# Fitting an antibody to the C-terminal domain of YjdM

How could an antibody grip a surface built largely from loops, where small nonpolar side chains lay among charged and polar groups that water solvates well? That was the problem posed by our target, a bacterial protein containing the YjdM C-terminal domain. Every structure and binding effect here was computed, not measured.

The target sequence was: MAVVDVNGVELQSGDNIVVIKDLKLKGSKNSVKQGTKAKIRLTKNENEVECKLDKLGTVVLKTEFIRKA

The starting antibody Fv was: VH: EVQLLESGGGLVQPGGSLRLSCAASGFTFSRYPMSWVRQAPGKGLEWVSSIGPGPGSIYYADSVKGRFTISRDNSKNTLYLQMNSLRAEDTAVYYCARLGVISRDGKTTQVVWGQGTTVTVSS VL: QAVLTQPASLSASPGASASLTCTLRSGINVGDYMIYWYQQKPGSPPQYLLRYDSESLKQQGSGVPSRFSGSKDASANAGILLISGLQSEDEADYYCMILLEGAQVFGGGTKLTVL

Predicted complex (target, then binder):
């Protein structure tokens, strides 16, 4: 099962990505700014990835809002 | 050879229903996102719906939300589009498409289109 | 404002080059998106030509001649399909597309005439 970024580019754990839209985190008042860079880990869900972000901890991002760096 | 073959088109009255099928061959169907794209007579291309390799990634154009349902049966290598509450503006050729994957390892797959099936919604 | 804007038509001579533009709406940055290009001849389904993000991240469609190429013009916020050495069989409709928030978004298409 291929996990792809917004553009259909295959992702793997350890890849660097860029967030391409300001995102509100579910259940939180915090947000992730467009342009935020992160290293990802794949999950069992093909439409999302995990990453650790400074001051936000581990977050889940939908792949439609990230591009591979 | 990768092939996509649409079927199930026909003439239907407004308010009616149709189910389109797309038979896939020549690739591991379950690994790829699939989509429907339509083209009204004399008009451009309009995306209708997409579904991820699993059923958890499903997207619809605003013009069809609530009326159309995309699904797939990976055991039959078949993509479906259930179309309910059809309107005249749904008249189009409906294409099945496989979105390719861009791989860093040189095995990037191609975007592939089917030949299309015609839906006509008319009294 | 449409998400993707293409000129409705373009004419060029055999042997010349044609530059087909696909302009993204203000607020959607061309640098973030892979631009897909399709060719469609009358009575036929669309055919995949190529997709372009950067020189290091692009794909030519199978069997598509190298005289078809993609690029981006950041100052115009546009994707570009360049067709060099125009031939009569290049007369067709050309569509661009991006993947935007889970949707495929097509431009309105450009009819290329080779005179």
């Amino acid at each position: 099962m291929a996990v792809v970024d917004v553009n259909g580019v295959e992702l793997q754990s350890g890849d660097n990505i860029v967030v391409i839209k300001d995102l509100k985190l579910k259940g939180s008042k915090n947000s992730v700014k467009q342009g935020t860079k992160a290293k990802i880990r794949l999950t069992k869900n093909e439409n999302e990835v995990e990453c650790k972000l400074d001051k936000l901890g581990t977050v889940v991002l939908k792949t439609e809002f990230i591009r591979k760096a | 050879e990768v092939q996509l073959l649409e079927s199930g088109g026909g003439l239907v009255q407004p308010g009616g229903s149709l189910r389109l099928s797309c038979a896939a061959s020549g690739f591991t169907f379950s690994r790829y996102p699939m989509s429907w794209v339509r083209q009204a007579p004399g008009k451009g291309l309009e995306w209708v719906s997409s579904i991820g390799p699993g059923p958890g990634s499903i997207y619809y154009a605003d013009s069809v939300k609530g009326r159309f349902t995309i699904s797939r049966d990976n055991s039959k290598n078949t993509l479906y589009l259930q179309m309910n509450s059809l309107r005249a503006e749904d008249t189009a050729v409906y294409y099945c498409a496989r979105l390719g994957v861009i791989s860093r390892d040189g095995k990037t797959t191609q975007v592939v289109w089917g030949q299309g099936t015609t839906v006509t919604v008319s009294s | 404002q449409a998400v993707l804007t293409q000129p409705a038509s373009l004419s060029a001579s055999p042997g010349a080059s044609a530059s087909l533009t696909c302009t993204l709406r203000s607020g959607i940055n061309v640098g973030d998106y892979m631009i897909y290009w399709y060719q469609q001849k009358p009575g036929s389904p669309p055919q995949y030509l190529l997709r372009y993000d950067s020189e290091s991240l692009k794909q030519q469609g199978s069997g598509v001649p190298s005289r078809f190429s993609g690029s981006k013009d950041a100052s115009a916020n546009a994707g570009i399909l360049l067709i060099s050495g125009l031939q009569s069989e290049d007369e067709a409709d050309y569509y661009c597309m991006i993947l935007l928030e889970g949707a495929q978004v097509f431009g309105g298409g450009t009819k290329l005439t080779v005179l």

Numbering ran sequentially along each chain. I have tagged antibody residues VH or VL and left the target's untagged.

## 1. VL Gly102Leu

The predicted interaction of the VL Gly102Leu mutant gained greatly in strength over the starting design. In CDR-L3, glycine had only grazed Glu64, whereas leucine rested against Glu64 and Phe65, plausibly burying more nonpolar surface. The antibody also shifted, and CDR-H2 exchanged contacts with Met1 and Glu46 for hydrogen bonds to Lys62 and Glu64. This mutant became the current lead.

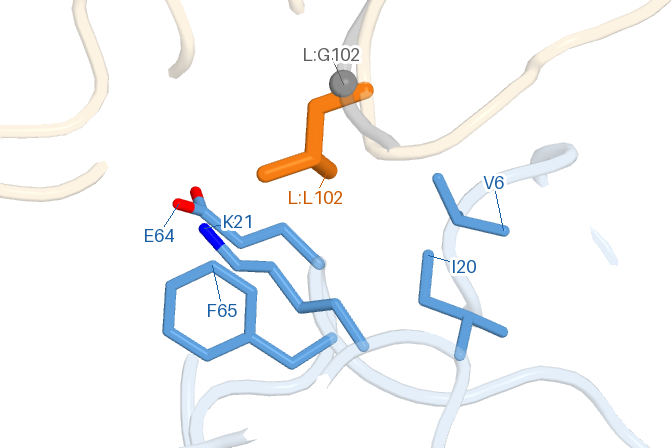
VL Gly102Leu is shown with the old residue in gray, overlaid on the new pose, the new side chain in orange, and target residues including Ile20, Glu64 and Phe65 in blue. Here and below, any dashes link polar atoms that lie close in one sampled model; the text goes by what most predictions agree on, which may be fewer bonds.

## 2. VH Ile102Val

With VH Ile102Val, the antibody was predicted to fall far short of the current lead. Both CDR-H3 residues paired their backbone with those of Gly8 and Glu10 and leaned on Val9. Perhaps isoleucine's extra carbon improved the fit, but the contacts did not explain so large a loss.

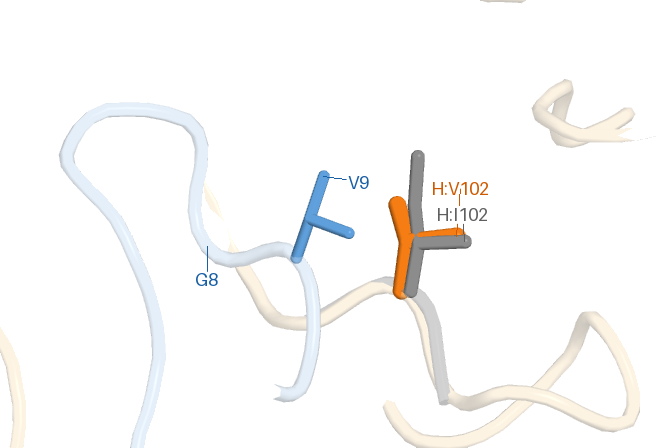
VH Ile102Val is shown beside Gly8 and Val9.

## 3. VH Arg31Leu

For the VH Arg31Leu mutant, predicted binding deteriorated sharply. This CDR-H1 position lay against Met1 before and after, so the contacts offered no clear cause. Removing a positive charge near Glu46 may have mattered.

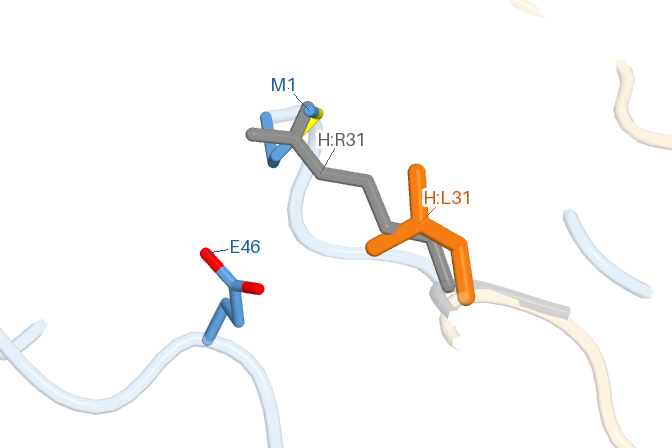
VH Arg31Leu appears with Met1 and Glu46.

## 4. VH Tyr59Phe

The modelled interaction of VH Tyr59Phe lost strength against the current lead. The CDR-H2 ring still met Glu64, but without its hydroxyl it could not donate a hydrogen bond to that residue. The bond was apparently worth keeping.

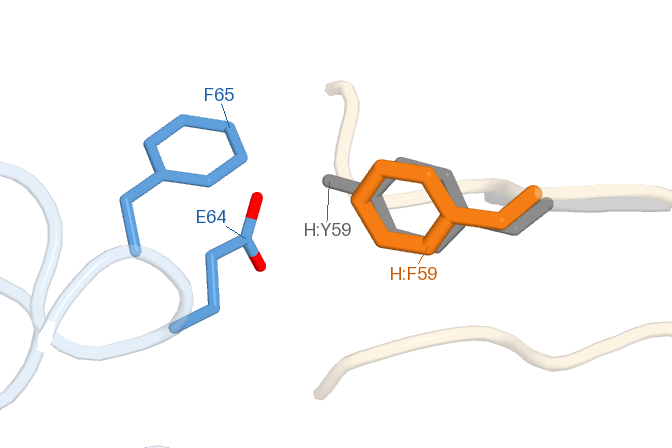
VH Tyr59Phe is drawn with Glu64 and Phe65.

## 5. VH Gly52Phe

When VH Gly52Phe was assessed, it outperformed the current lead in the predictions. Glycine had made no lasting contact from this CDR-H2 position, while phenylalanine reached Val6 and Glu64, probably filling empty space with nonpolar surface. The substitution was carried forward.

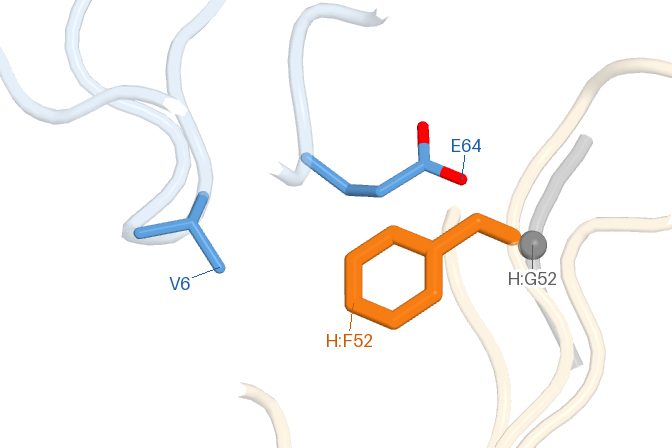
VH Gly52Phe is shown with Val6 and Glu64.

## 6. VH Gly100Ala, VH Ile102Leu and VL Met34Tyr

For the mutant combining VH Gly100Ala, VH Ile102Leu and VL Met34Tyr, computed binding worsened greatly. In CDR-H3, alanine skimmed Asn7 and Gly8 as glycine had, and leucine kept the backbone bond to Gly8 but lost the one to Glu10. The CDR-L1 tyrosine stayed on Asn7 and reached Val9, which VL Leu57 no longer touched. Frayed backbone pairing was a plausible cause, but no single substitution could be blamed.

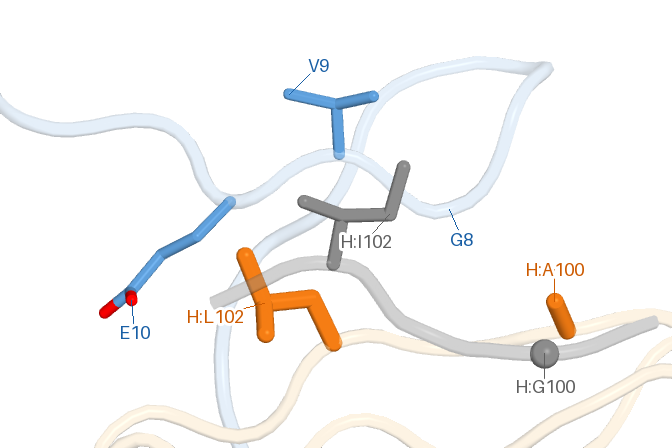
VH Ile102Leu and VH Gly100Ala appear with Gly8, Val9 and Glu10.

## 7. VH Ser57Tyr

The predicted interaction of VH Ser57Tyr was much weaker than the current lead's. The CDR-H2 serine had hydrogen-bonded to Lys62 and Glu64. Tyrosine merely lay against them, and VH Tyr59 lost its packing against Glu64. The ring probably carried the hydroxyl too far out to serve these charged partners.

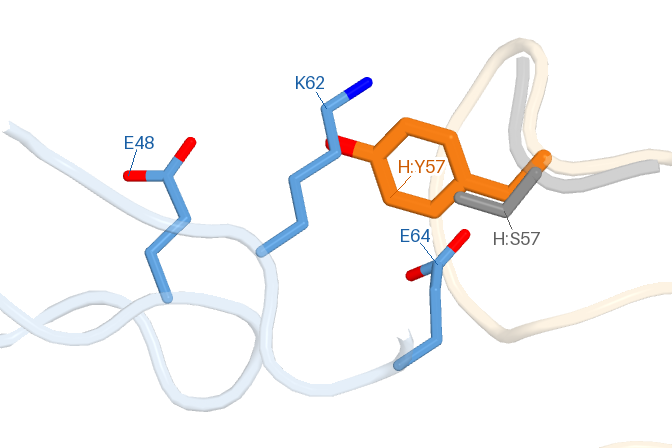
VH Ser57Tyr is drawn with Glu48, Lys62 and Glu64.

## 8. VH Arg31Lys, VH Leu99Gln and VL Leu99Ile

With VH Arg31Lys, VH Leu99Gln and VL Leu99Ile, the antibody was predicted to outperform the current lead. In that lead, VH Arg31 had come to form a salt bridge with Glu46 and a hydrogen bond to Asn47. Lysine kept the bridge and the Met1 contact but lost the hydrogen bond.

In CDR-H3, glutamine settled against Asn7, where leucine had only brushed Val6. In CDR-L3, isoleucine drew back from Val6 and Asn7. The credit could not be divided, and all three substitutions were carried forward.

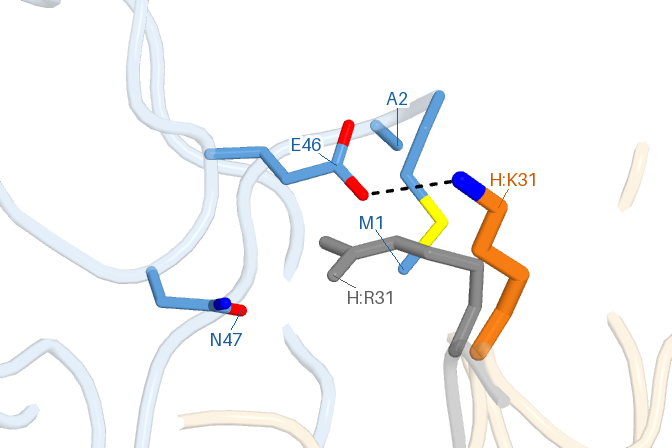
VH Arg31Lys is shown with Met1, Ala2, Glu46 and Asn47.

## 9. VH Lys31Arg, VH Phe52Tyr and VH Pro55Val

For VH Lys31Arg, VH Phe52Tyr and VH Pro55Val together, predicted binding persisted about unchanged. Arginine preserved the Glu46 salt bridge, and tyrosine held Glu64 while losing Val6. Valine retained the CDR-H2 hydrogen bond to Lys62, which came from the backbone. Small effects may have cancelled, and the current lead stayed.

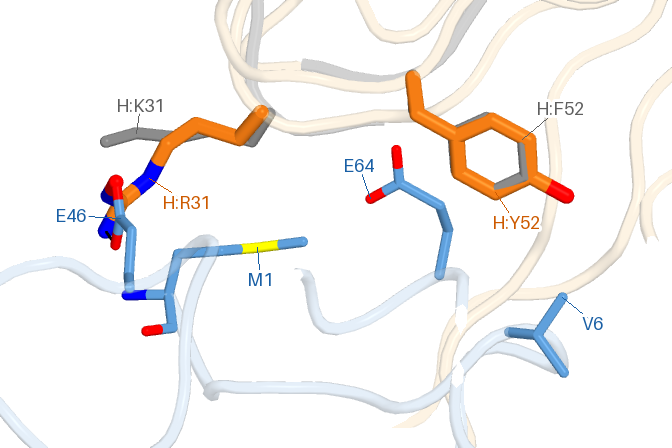
VH Lys31Arg and VH Phe52Tyr appear with Met1, Val6, Glu46 and Glu64.

## 10. VL Tyr36Trp

The computed interaction of VL Tyr36Trp lost strength against the current lead. The CDR-L1 tyrosine had both touched and hydrogen-bonded to Asn7, and tryptophan kept only the touch. A new bond from VH Gln99 to the Gly8 backbone apparently did not compensate.

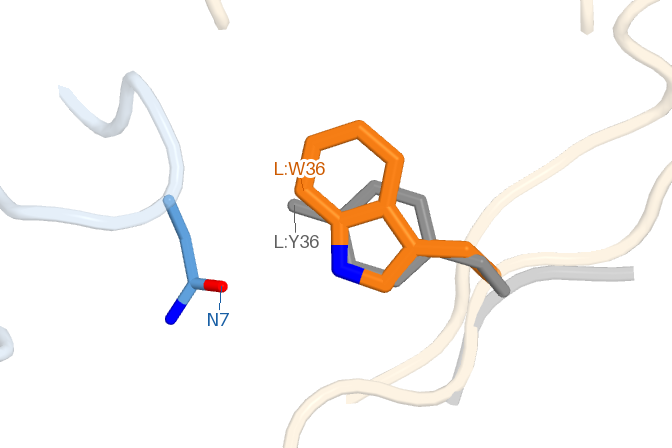
VL Tyr36Trp is shown beside Asn7.

## 11. VL Asp32Glu

When VL Asp32Glu was modelled, it performed like the current lead and was not kept. The longer CDR-L1 side chain lost the salt bridge to Arg67, although the packing and backbone hydrogen bond survived. That suggested the bridge itself contributed little.

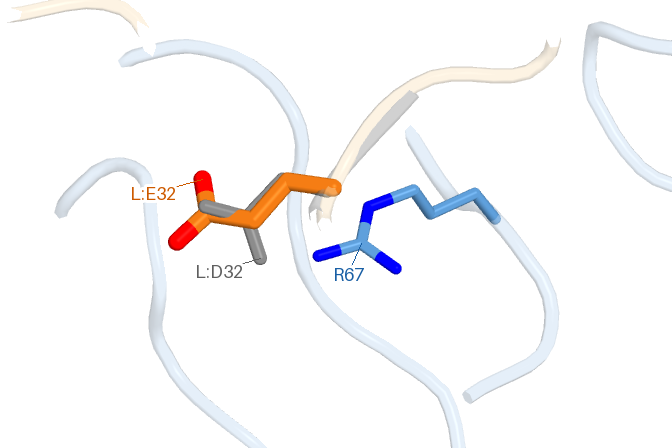
VL Asp32Glu is drawn next to Arg67.

## 12. VH Gly54Gln, VL Arg51Asn and VL Glu101Tyr

For the mutant carrying VH Gly54Gln, VL Arg51Asn and VL Glu101Tyr, expected binding deteriorated severely. In CDR-H2, glycine had scarcely reached Asn47; glutamine met Asn47 and Lys62, while VH Pro55 lost its bond to Lys62. The framework arginine's hydrogen bond to the Asn7 backbone vanished, though VL Tyr36 gained one. The CDR-L3 tyrosine lay against Gln34, whereas glutamate had met Lys21. Any of these changes could have contributed.

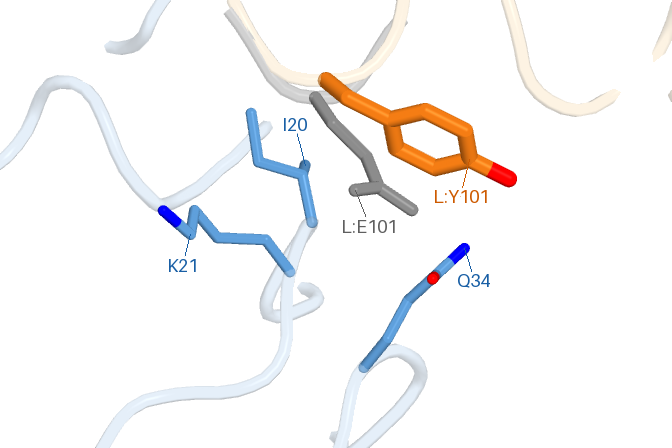
VL Glu101Tyr appears with Ile20, Lys21 and Gln34.

## 13. VH Asp105Ser

The predicted interaction of VH Asp105Ser kept roughly the strength of the current lead. The CDR-H3 aspartate had placed a negative charge near Glu10, while serine hydrogen-bonded to it through both backbone and side chain. The contacts did not explain why this friendlier chemistry brought no gain, and aspartate stayed.

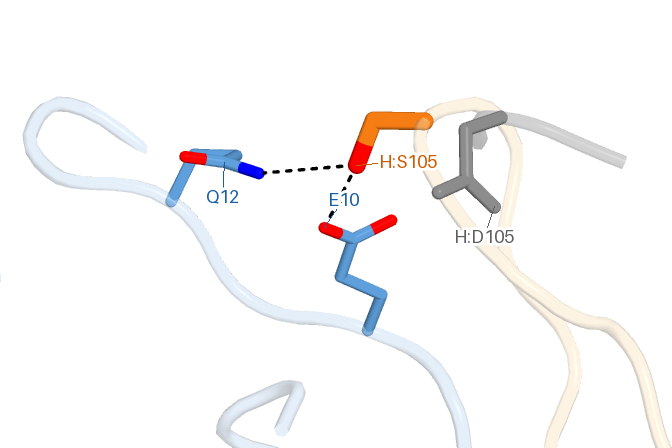
VH Asp105Ser is shown with Glu10 and Gln12.

## 14. VH Gly56Tyr

With VH Gly56Tyr, the antibody was predicted to match the current lead. Like glycine, tyrosine only brushed Lys62 from CDR-H2, so its ring probably buried little target surface. It was not adopted.

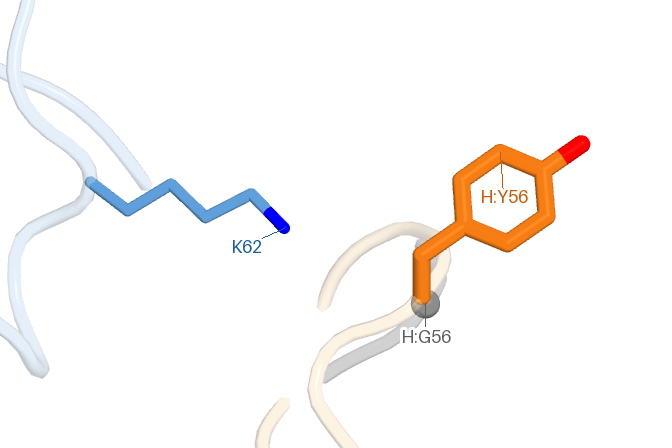
VH Gly56Tyr is drawn near Lys62.

## 15. VH Pro53Ala

For VH Pro53Ala, computed binding remained about the same. Both CDR-H2 residues made only glancing contact with Asn47, and proline's rigidity seemed dispensable. The current lead was retained.

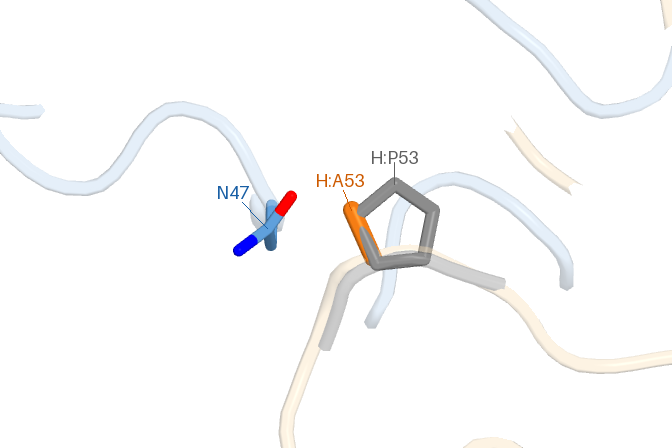
VH Pro53Ala appears beside Asn47.

## 16. VH Ser57Thr, VH Gly100Ala and VL Asp32Phe

With VH Ser57Thr, VH Gly100Ala and VL Asp32Phe, the predicted interaction was far weaker than the current lead's. Serine had bonded to Glu64, glycine had skimmed Asn7 and Gly8, and aspartate had engaged Arg67. The mutant could not be placed reliably on the target, so its contacts and the cause of the loss remained unknown.

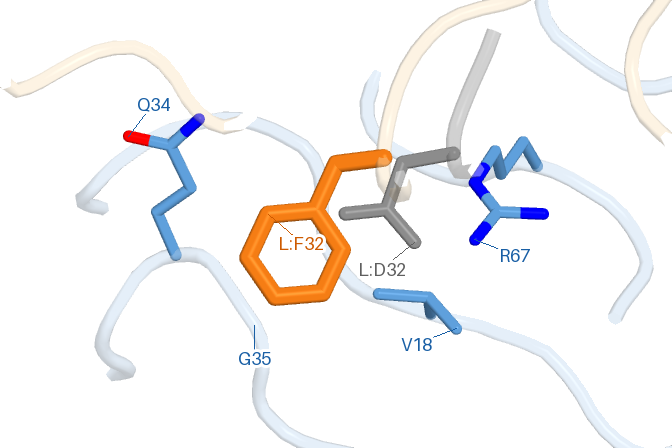
VL Asp32Phe is drawn with Val18, Gln34, Gly35 and Arg67.

## What the target asked of a binder

The best design was mutant 8, predicted to bind far better than the start. It carried VH Arg31Lys, VH Gly52Phe, VH Leu99Gln, VL Leu99Ile and VL Gly102Leu.

Its sequence was: VH: EVQLLESGGGLVQPGGSLRLSCAASGFTFSKYPMSWVRQAPGKGLEWVSSIFPGPGSIYYADSVKGRFTISRDNSKNTLYLQMNSLRAEDTAVYYCARQGVISRDGKTTQVVWGQGTTVTVSS VL: QAVLTQPASLSASPGASASLTCTLRSGINVGDYMIYWYQQKPGSPPQYLLRYDSESLKQQGSGVPSRFSGSKDASANAGILLISGLQSEDEADYYCMIILELAQVFGGGTKLTVL

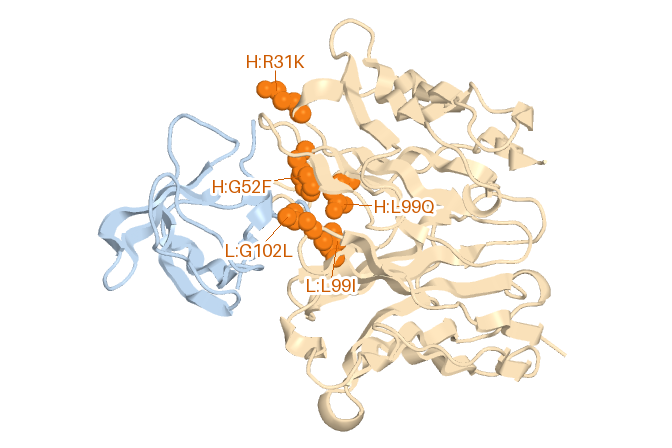
The whole final complex shows the target in pale blue and the antibody in pale orange, with side chains that differ from the start as orange spheres.

So what did the predictions favor? First came nonpolar bulk around Val6, Glu64 and Phe65, supplied by VL Leu102 and VH Phe52. Next came well-placed hydroxyls, with VH Ser57 and VH Tyr59 bonding to Glu64 and VL Tyr36 to Asn7. They also favored VH Ile102 on Val9, its backbone paired with Gly8 and Glu10, and apparently a positive side chain at VH position 31, near Glu46.

The models tolerated the substitutions tried at VH positions 53, 56 and 105 and VL Asp32Glu, but did not reward them. They argued against shortening VH Ile102, putting leucine at VH position 31, or trading those hydrogen bonds to Glu64 and Asn7 for aromatic packing alone.